# Tuning a nanobody against plastocyanin

The target is plastocyanin from Burkholderiaceae.

Target sequence: MSWHAANLRRRGGPRIGPAWLAGALLASVCFAATVDASASPRTYVVSIEGMRFDPPRLTVHRGDKVVWTNRDPFPHTVSASSHAFDSRSIAANASWTHVVRRSGSYPYLCRFHPTMQGTLTVQ

Starting nanobody, numbered sequentially like the target: EVQLVESGGGLVQPGRSLTLSCAASGFTISTAELGWYRQAPGKQRELVAAINLNVTWYADSVKGRFTISRDNAKNSIYLQMNSLRPEDTALYYCAAFDVDEGYTYWGQGTQVTVSS

This is the structural model for those sequences.
């Protein structure tokens, strides 16, 4: 009555050792290559000239920088209607830098010249 | 209290001239930025001309025809409008740009109608 016990004891132990090493190495290489989200933050320039924002519409990603450079002889502001950002006065030949942190669509204007309008879209 | 009072609007024929005036009170214009805006029926308000201490600016649609000027002794600005066209028909607003408070003061407007 003991022939079943002798034949079945060793089937479970060593069957996973050699096969799992090869599979783990291949999976690790694939995921390492795809996780490289090392894209450096980009810097965008919006020119302020002729009582206009150029470009008037800009799409960026979170973490990017946007630099407004005032080329007019007049002061300007970059003021979101949502109040998400406000440069205050940007003097003639000065610049203002904003690091975008939250996704959304941000209409903005110059508070000194309210007909000067733009939109910053953050993805 | 800041006040801006426009005057000099009216009905004129095409090709004629008109001078708008804006008298300011409650502040001194000599170091301020001021401008003229206009709004035609069914259109957005647009900046026509601006003046600060050192420079003037004009919209392309009025360059060579309109001239903004300042008289510090009268605390007033003017818009000389020459060679008027039907498309110049609008309500014209004087504006003052408060850099410290970060907003614009508006006058009540003066109507200009150019029609044959």
């Amino acid at each position: 009555m003991s022939w079943h016990a002798a034949n079945l004891r060793r089937r479970g132990g060593p069957r996973i050792g050699p096969a799992w090493l090869a599979g783990a190495l291949l999976a690790s290489v694939c995921f390492a290559a795809t996780v490289d989200a090392s894209a450096s933050p980009r810097t965008y320039v919006v020119s302020i000239e002729g009582m206009r924002f150029d470009p008037p519409r800009l799409t960026v990603h979170r973490g990017d920088k946007v630099v407004w450079t005032n080329r007019d002889p007049f002061p300007h502001t970059v003021s979101a209607s949502s109040h998400a950002f406000d440069s205050r006065s940007i003097a003639a030949n000065a610049s203002w830098t904003h690091v975008v942190r939250r996704s959304g669509s941000y209409p903005y204007l110059c508070r000194f010249h309210p007909t000067m309008q733009g939109t910053l879209t953050v993805q | 209290e800041v006040q801006l009072v426009e005057s000099g609007g009216g009905l004129v024929q095409p090709g004629r001239s008109l001078t708008l005036s804006c008298a300011a009170s409650g502040f001194t214009i000599s170091t301020a930025e001021l401008g003229w805006y206009r709004q035609a029926p069914g259109k957005q308000r647009e900046l026509v001309a601006a003046i600060n201490l050192n420079v003037t600016w004009y919209a392309d649609s009025v360059k060579g025809r309109f001239t903004i000027s300042r008289d510090n002794a009268k605390n007033s600005i003017y818009l000389q409008m020459n060679s008027l066209r039907p498309e110049d028909t609008a309500l014209y607003y004087c504006a003052a740009f408060d850099v410290d408070e970060g907003y614009t003061y508006w006058g009540q407007g003066t109507q200009v109608t150019v029609s044959s």

All structures and effects on binding described here come from computational prediction rather than laboratory measurement.

## CDR1 and CDR2 around the target's Phe74

Suppose the nanobody takes the mutation Val55Phe. Is binding predicted to drop? No, it is predicted to stay level. Valine at this CDR2 position already rests against the target's Pro73 and Phe74, and the larger ring finds no new partner. The starting design remains the running best.

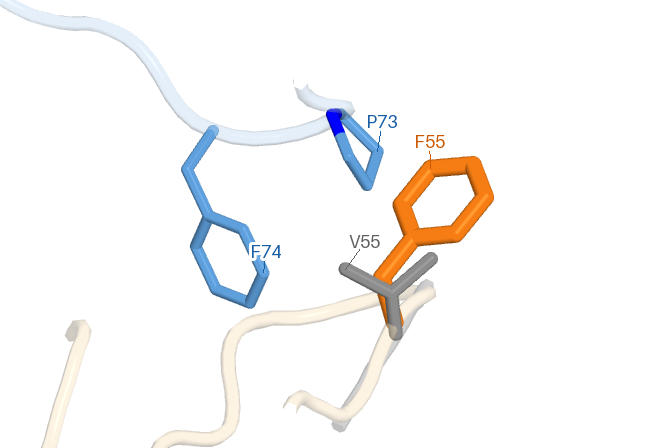
Val55Phe, with the old side chain in gray, the new one in orange and the target's Pro73 and Phe74 in blue. Throughout, dashed lines are the polar contacts of just the one model drawn; the text goes by what most predictions agree on, which may be fewer bonds.

Is Glu33Gln, in CDR1, harmful or helpful to the complex? Very helpful, the prediction says, and this mutant becomes the running best. Glutamate lies against the target's Phe74 and hydrogen-bonds to its His113, whereas glutamine settles against its Phe112. The side chains are similar in size, so a likely explanation is that burying a negative charge among these rings costs more than the hydrogen bond repays.

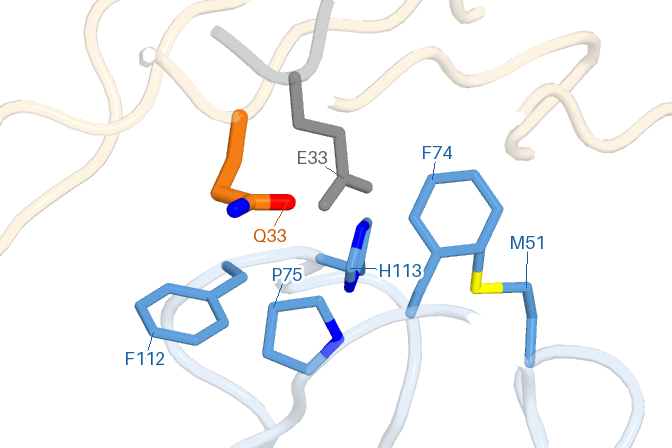
Glu33Gln among the target's Phe74, Phe112 and His113.

Would Ile51Phe strengthen the nanobody's grip? No, the predicted grip weakens, so isoleucine stays. Either residue at this CDR2 position only grazes the target's Phe74, and the contacts do not explain the loss. The ring may fit poorly within the nanobody itself.

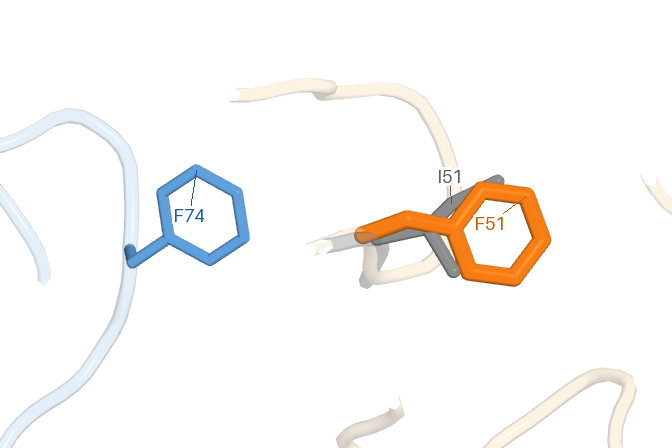
Ile51Phe near the target's Phe74.

## CDR3 and the target loops carrying Asp86 and Arg111

If Gly102Tyr goes into CDR3, is binding expected to fall? No, it is expected to rise, and the tyrosine is carried forward. Glycine offers a backbone hydrogen bond to the target's Arg111. Tyrosine instead lies against the target's Asp86, Arg88 and Arg111 and hydrogen-bonds to Asp86. That plausibly suits this charged patch, since an aromatic ring can stack with arginine while its hydroxyl pairs with a carboxylate.

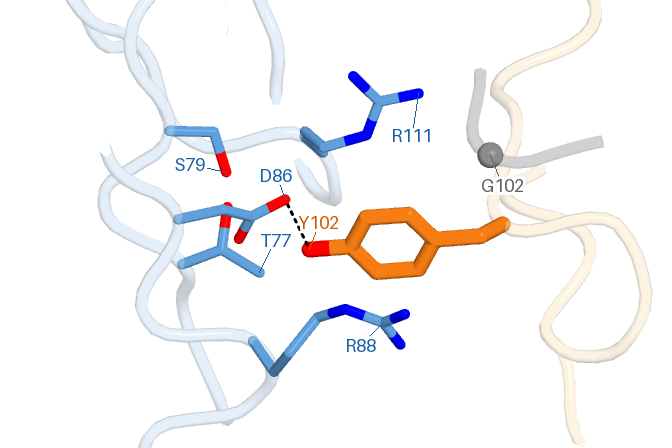
Gly102Tyr with the target's Asp86, Arg88 and Arg111.

Does combining Gln33Glu, Val55Ser, Tyr102Gly and Thr104Leu help or harm? It harms predicted binding, and none of the mutations is kept. The nanobody's Glu33 regains its hydrogen bond to the target's His113, and Ser55 keeps valine's partners. In CDR3, however, Gly102 leaves the target's Asp86 and Arg88 uncovered, and Leu104 loses threonine's hydrogen bond to the target's Arg111 backbone. The blame cannot be pinned on any one change.

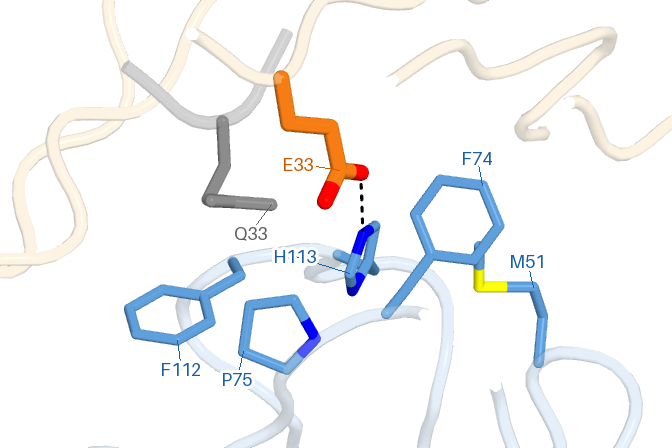
Gln33Glu beside the target's Phe74, Pro75, Phe112 and His113.

Would Phe97Trp, in CDR3, tighten the hold on the target? No, the modelled hold becomes far weaker, and phenylalanine stays. Phenylalanine sits against the target's Arg111 and Phe112, while tryptophan shifts to Phe112 and His113 and hydrogen-bonds to the Phe112 backbone. Other CDR3 residues also gain contact with Phe112, but the nanobody's Gln33 loses it, and its Tyr102 no longer bonds to the target's Asp86. The bulkier ring seems to push its neighbors out of a better arrangement.

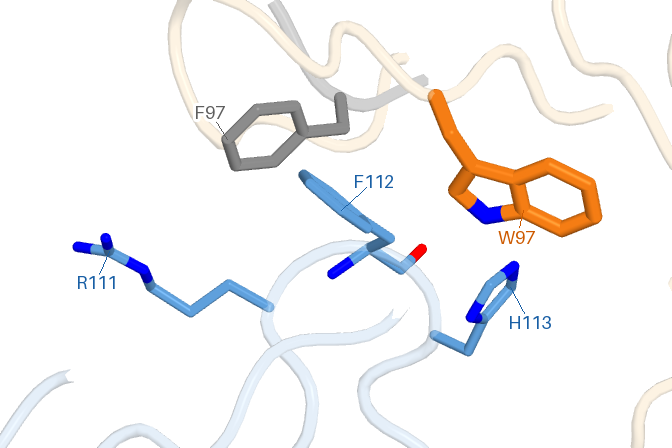
Phe97Trp with the target's Arg111, Phe112 and His113.

Assume Tyr102Leu is introduced. Is binding predicted to drop? Yes, it is, so the running best keeps tyrosine. Leucine makes a backbone hydrogen bond to the target's Arg111, as glycine does, but gives up the contacts with Asp86 and Arg88. Hydrophobic bulk alone apparently does little for this charged surface.

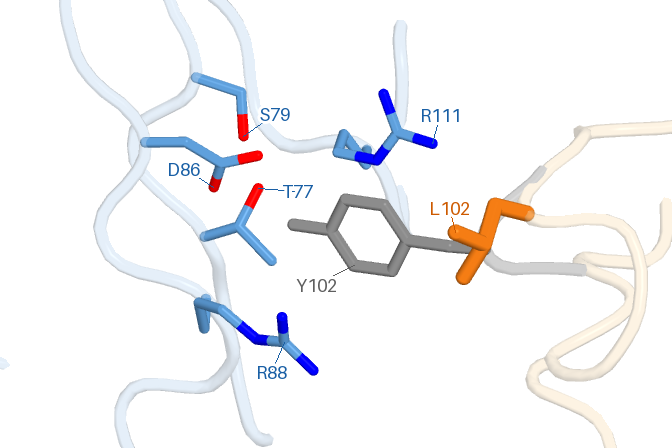
Tyr102Leu near the target's Asp86, Arg88 and Arg111.

## CDR2 and the target's Met51 and Phe74

Are Asn52Trp, Thr56Ile, Trp57Tyr and Asp98Gln together harmful or helpful? Helpful, by the prediction, and all four join the running best. In CDR2, Trp52 extends asparagine's contact with the target's Phe74 to include Pro75, while Tyr57 keeps the target's Met51 and Phe74 and picks up its Gly50. Nanobody position 56 still only brushes the target, and position 98 in CDR3 has no lasting contact before or after. Better coverage of this nonpolar patch is a reasonable explanation, though no single mutation can claim the gain.

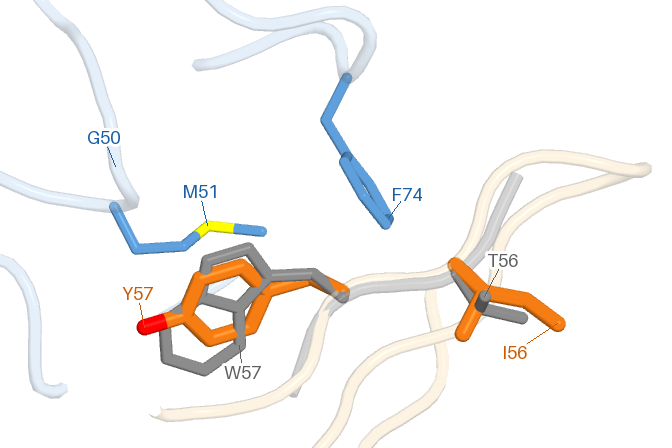
Trp57Tyr and Thr56Ile with the target's Gly50, Met51 and Phe74.

Would Ala50Gly in the nanobody's CDR2 strengthen binding? No, computed binding stays roughly where it is, and alanine is retained. Removing the methyl group reduces a contact with the target's Phe74 to a glancing one, while the nanobody's Tyr102 gains a hydrogen bond to the target's Ser79. The methyl appears dispensable.

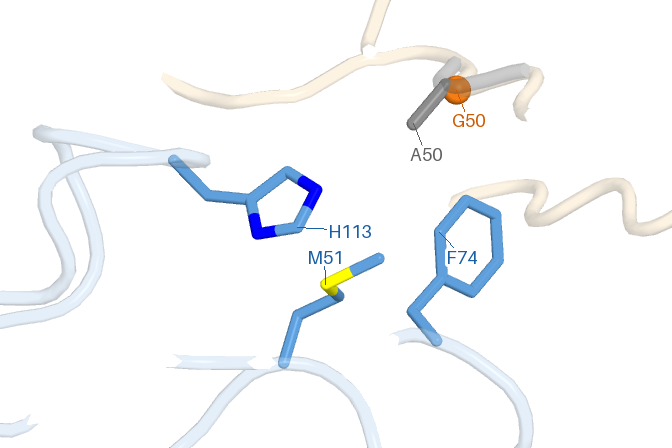
The nanobody's Ala50Gly beside the target's Met51, Phe74 and His113.

Suppose Tyr57Val, Phe97Tyr, Tyr102Thr and Thr104Asp arrive together. Is binding expected to fall? Yes, the predicted fall is steep, and the mutant is set aside. The original residues span the interface from the target's Met51 to its Asp86 and Arg111. The mutant cannot be placed reliably on the target, so its contacts are unknown. Shrinking two aromatic side chains while adding polarity and charge elsewhere may remove too much support at once.

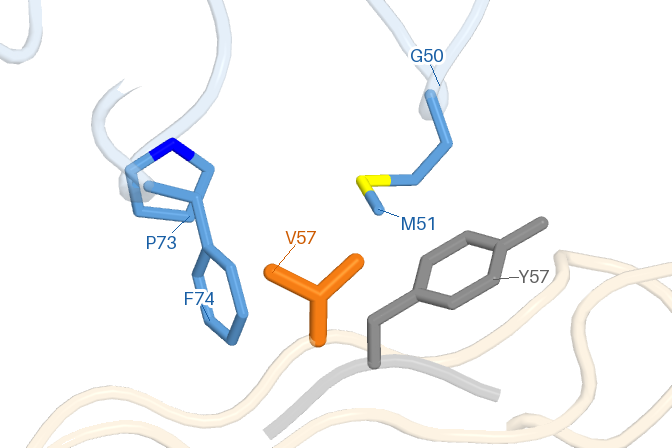
Tyr57Val with the target's Gly50, Met51, Pro73 and Phe74.

## CDR1 and the target's Phe112 and His113

Is Gln33Glu on its own harmful or helpful in the present running best? It is predicted to be very harmful, so glutamine stays. Glutamate leaves the target's Phe112 for its Phe74 and His113, hydrogen-bonding to the histidine. The nanobody's Tyr102 gains contacts, but its Phe97 slips off the target's Arg111 and its Thr104 off the target's Pro114. This supports the idea that the site disfavors a negative charge, even one with a bonding partner.

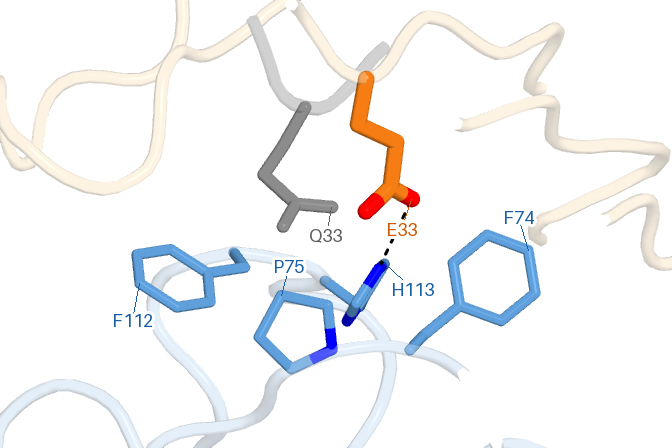
Gln33Glu among the target's Phe74, Pro75, Phe112 and His113.

Would Gln33Glu improve the grip in company with Ile51Phe, Val55Gln and Phe97Ile? No, the modelled grip is far weaker, and the running best stands. The nanobody's Glu33 again bonds to the target's His113, while Phe51 and Gln55 keep their predecessors' contacts. In CDR3, Ile97 holds the target's Phe112 but loses Arg111, and framework residues Tyr37 and Arg45 part from the target's Thr115. Gln33Glu and Ile51Phe are each unfavorable alone, so this says little about the other two.

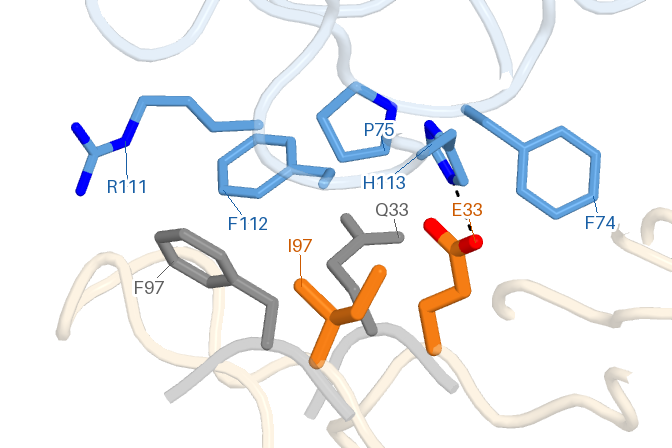
Gln33Glu and Phe97Ile with the target's Phe74, Arg111, Phe112 and His113.

## CDR2 along the target's Gly50, Met51 and Pro73 to Pro75

If Tyr57Ile is introduced, is binding predicted to drop? Yes, and tyrosine keeps its place. Isoleucine still touches the target's Met51 and Phe74 but misses its Gly50. A long, flat ring probably covers this surface better than a short, branched chain. The nanobody's Tyr102 gains a hydrogen bond to the target's Ser79, which does not make up the difference.

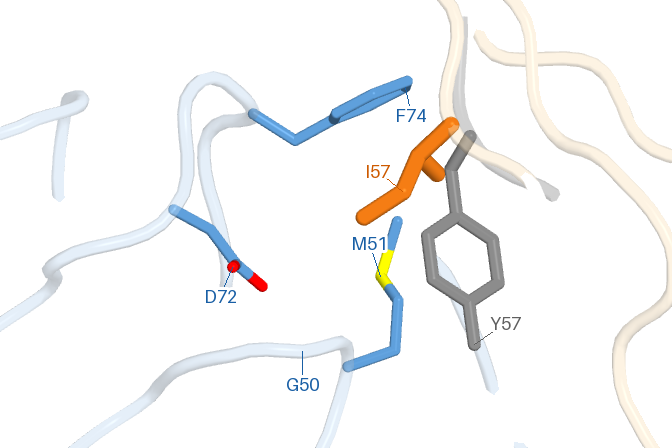
Tyr57Ile beside the target's Gly50, Met51 and Phe74.

Do Trp52Arg, Val55Ala, Tyr57Trp and Tyr102Phe together help or harm the complex? They harm it in the prediction and are discarded. The three CDR2 replacements keep the same target partners, and the nanobody's Gln33 gains a hydrogen bond to the target's Pro75 backbone. Its Phe102, lacking a hydroxyl, loses the bond to the target's Asp86 and rests only on Arg88. That hints that the hydroxyl matters, although this mutant does not isolate it.

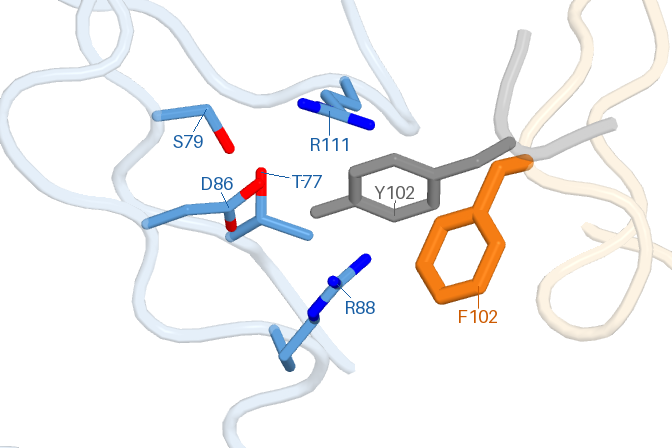
Tyr102Phe with the target's Asp86, Arg88 and Arg111.

Would Trp52Tyr give the nanobody a firmer hold? No, predicted binding is about the same, and tryptophan remains. Both rings lie against the target's Phe74 and Pro75. Aromatic faces generally pair well with phenylalanine and proline, and either seems adequate here.

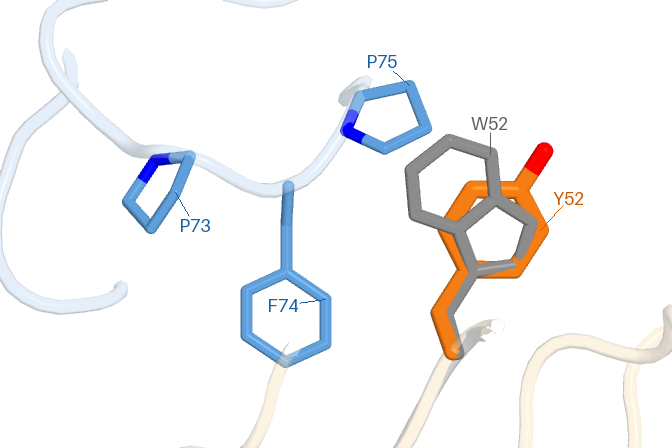
Trp52Tyr alongside the target's Pro73, Phe74 and Pro75.

Assume Ile56Asn is made. Is binding expected to weaken? No, it is expected to hold level, leaving the running best unchanged. Nonpolar isoleucine and polar asparagine both just skim the target's Phe74, which may be why the change in chemistry matters so little.

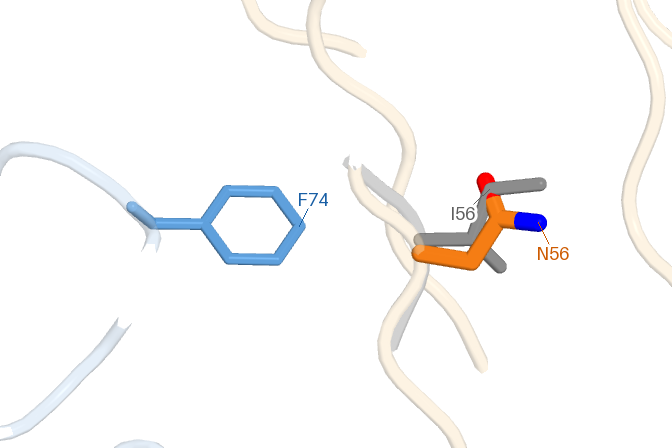
Ile56Asn near the target's Phe74.

Is Ile56Leu harmful or helpful? Neither: it is computed to be roughly neutral, and isoleucine stays. Moving the side chain's branch leaves the same faint contact with the target's Phe74. The bond between the nanobody's Tyr102 and the target's Ser79 appears again, with no evident benefit.

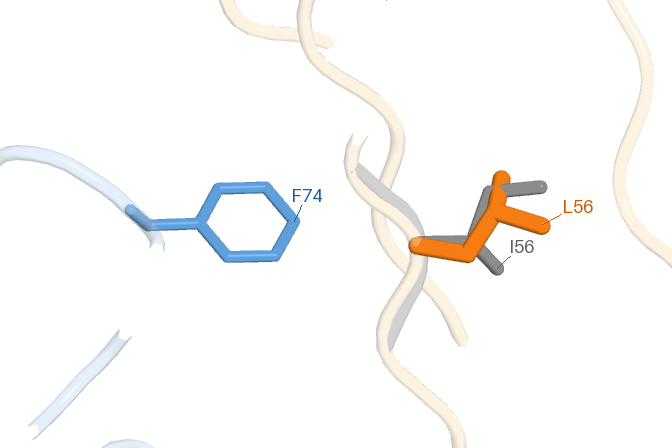
Ile56Leu near the target's Phe74.

Would Gln33Glu, Trp52Phe, Val55Asn and Tyr57Glu together strengthen the grip? No, the predicted grip weakens greatly, and none is adopted. The nanobody's Phe52 keeps tryptophan's partners, but its Glu33 again trades the target's Phe112 for Phe74 and His113. In CDR2, Asn55 loses the target's Phe74, and Glu57 loses the target's Gly50 and Met51. Polar groups probably suit this patch poorly, though Gln33Glu alone could account for a loss this large.

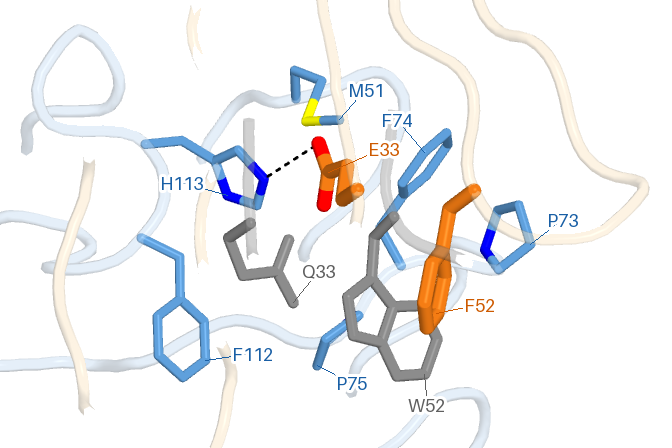
Gln33Glu and Trp52Phe with the target's Phe74, Pro75, Phe112 and His113.

## The interface as a whole

The best design overall carries Glu33Gln, Asn52Trp, Thr56Ile, Trp57Tyr, Asp98Gln and Gly102Tyr. It is predicted to bind far better than the starting nanobody, with a confidently modelled interface.

Its sequence is: EVQLVESGGGLVQPGRSLTLSCAASGFTISTAQLGWYRQAPGKQRELVAAIWLNVIYYADSVKGRFTISRDNAKNSIYLQMNSLRPEDTALYYCAAFQVDEYYTYWGQGTQVTVSS

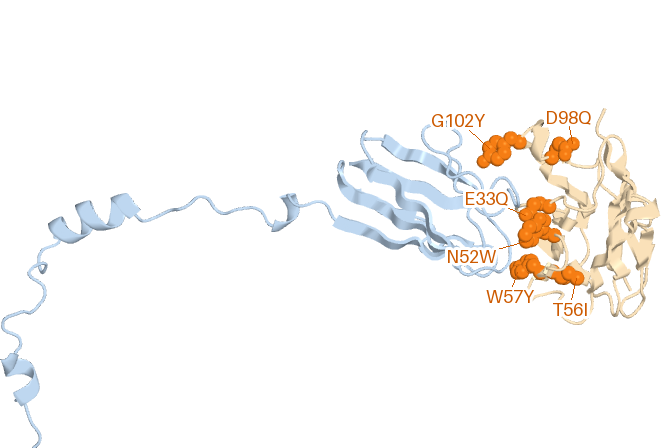
The final complex, with the target in pale blue, the nanobody in pale orange and side chains that differ from the start as orange spheres.

The predictions favor a binder that meets this target's nonpolar loops with uncharged, often aromatic side chains. The clearest preferences are glutamine at position 33 against the target's Phe112, phenylalanine at 97 against its Arg111 and Phe112, and tyrosine at 102 across its Asp86, Arg88 and Arg111. The nanobody's Thr104 adds a hydrogen bond to the target's backbone, though its value is never tested alone.

Around the target's Met51 and Phe74, the predictions prefer tyrosine to isoleucine at nanobody position 57 and accept either tryptophan or tyrosine at 52. Positions 50, 55 and 56 tolerate the single mutations tried.

In the binder, they argue against glutamate at 33, phenylalanine at 51, tryptophan at 97, and glycine or leucine at 102. An extra hydrogen bond is not enough reason to keep a mutation: Glu33 and Trp97 each make one, and each is predicted to bind far worse than the residue the best design carries.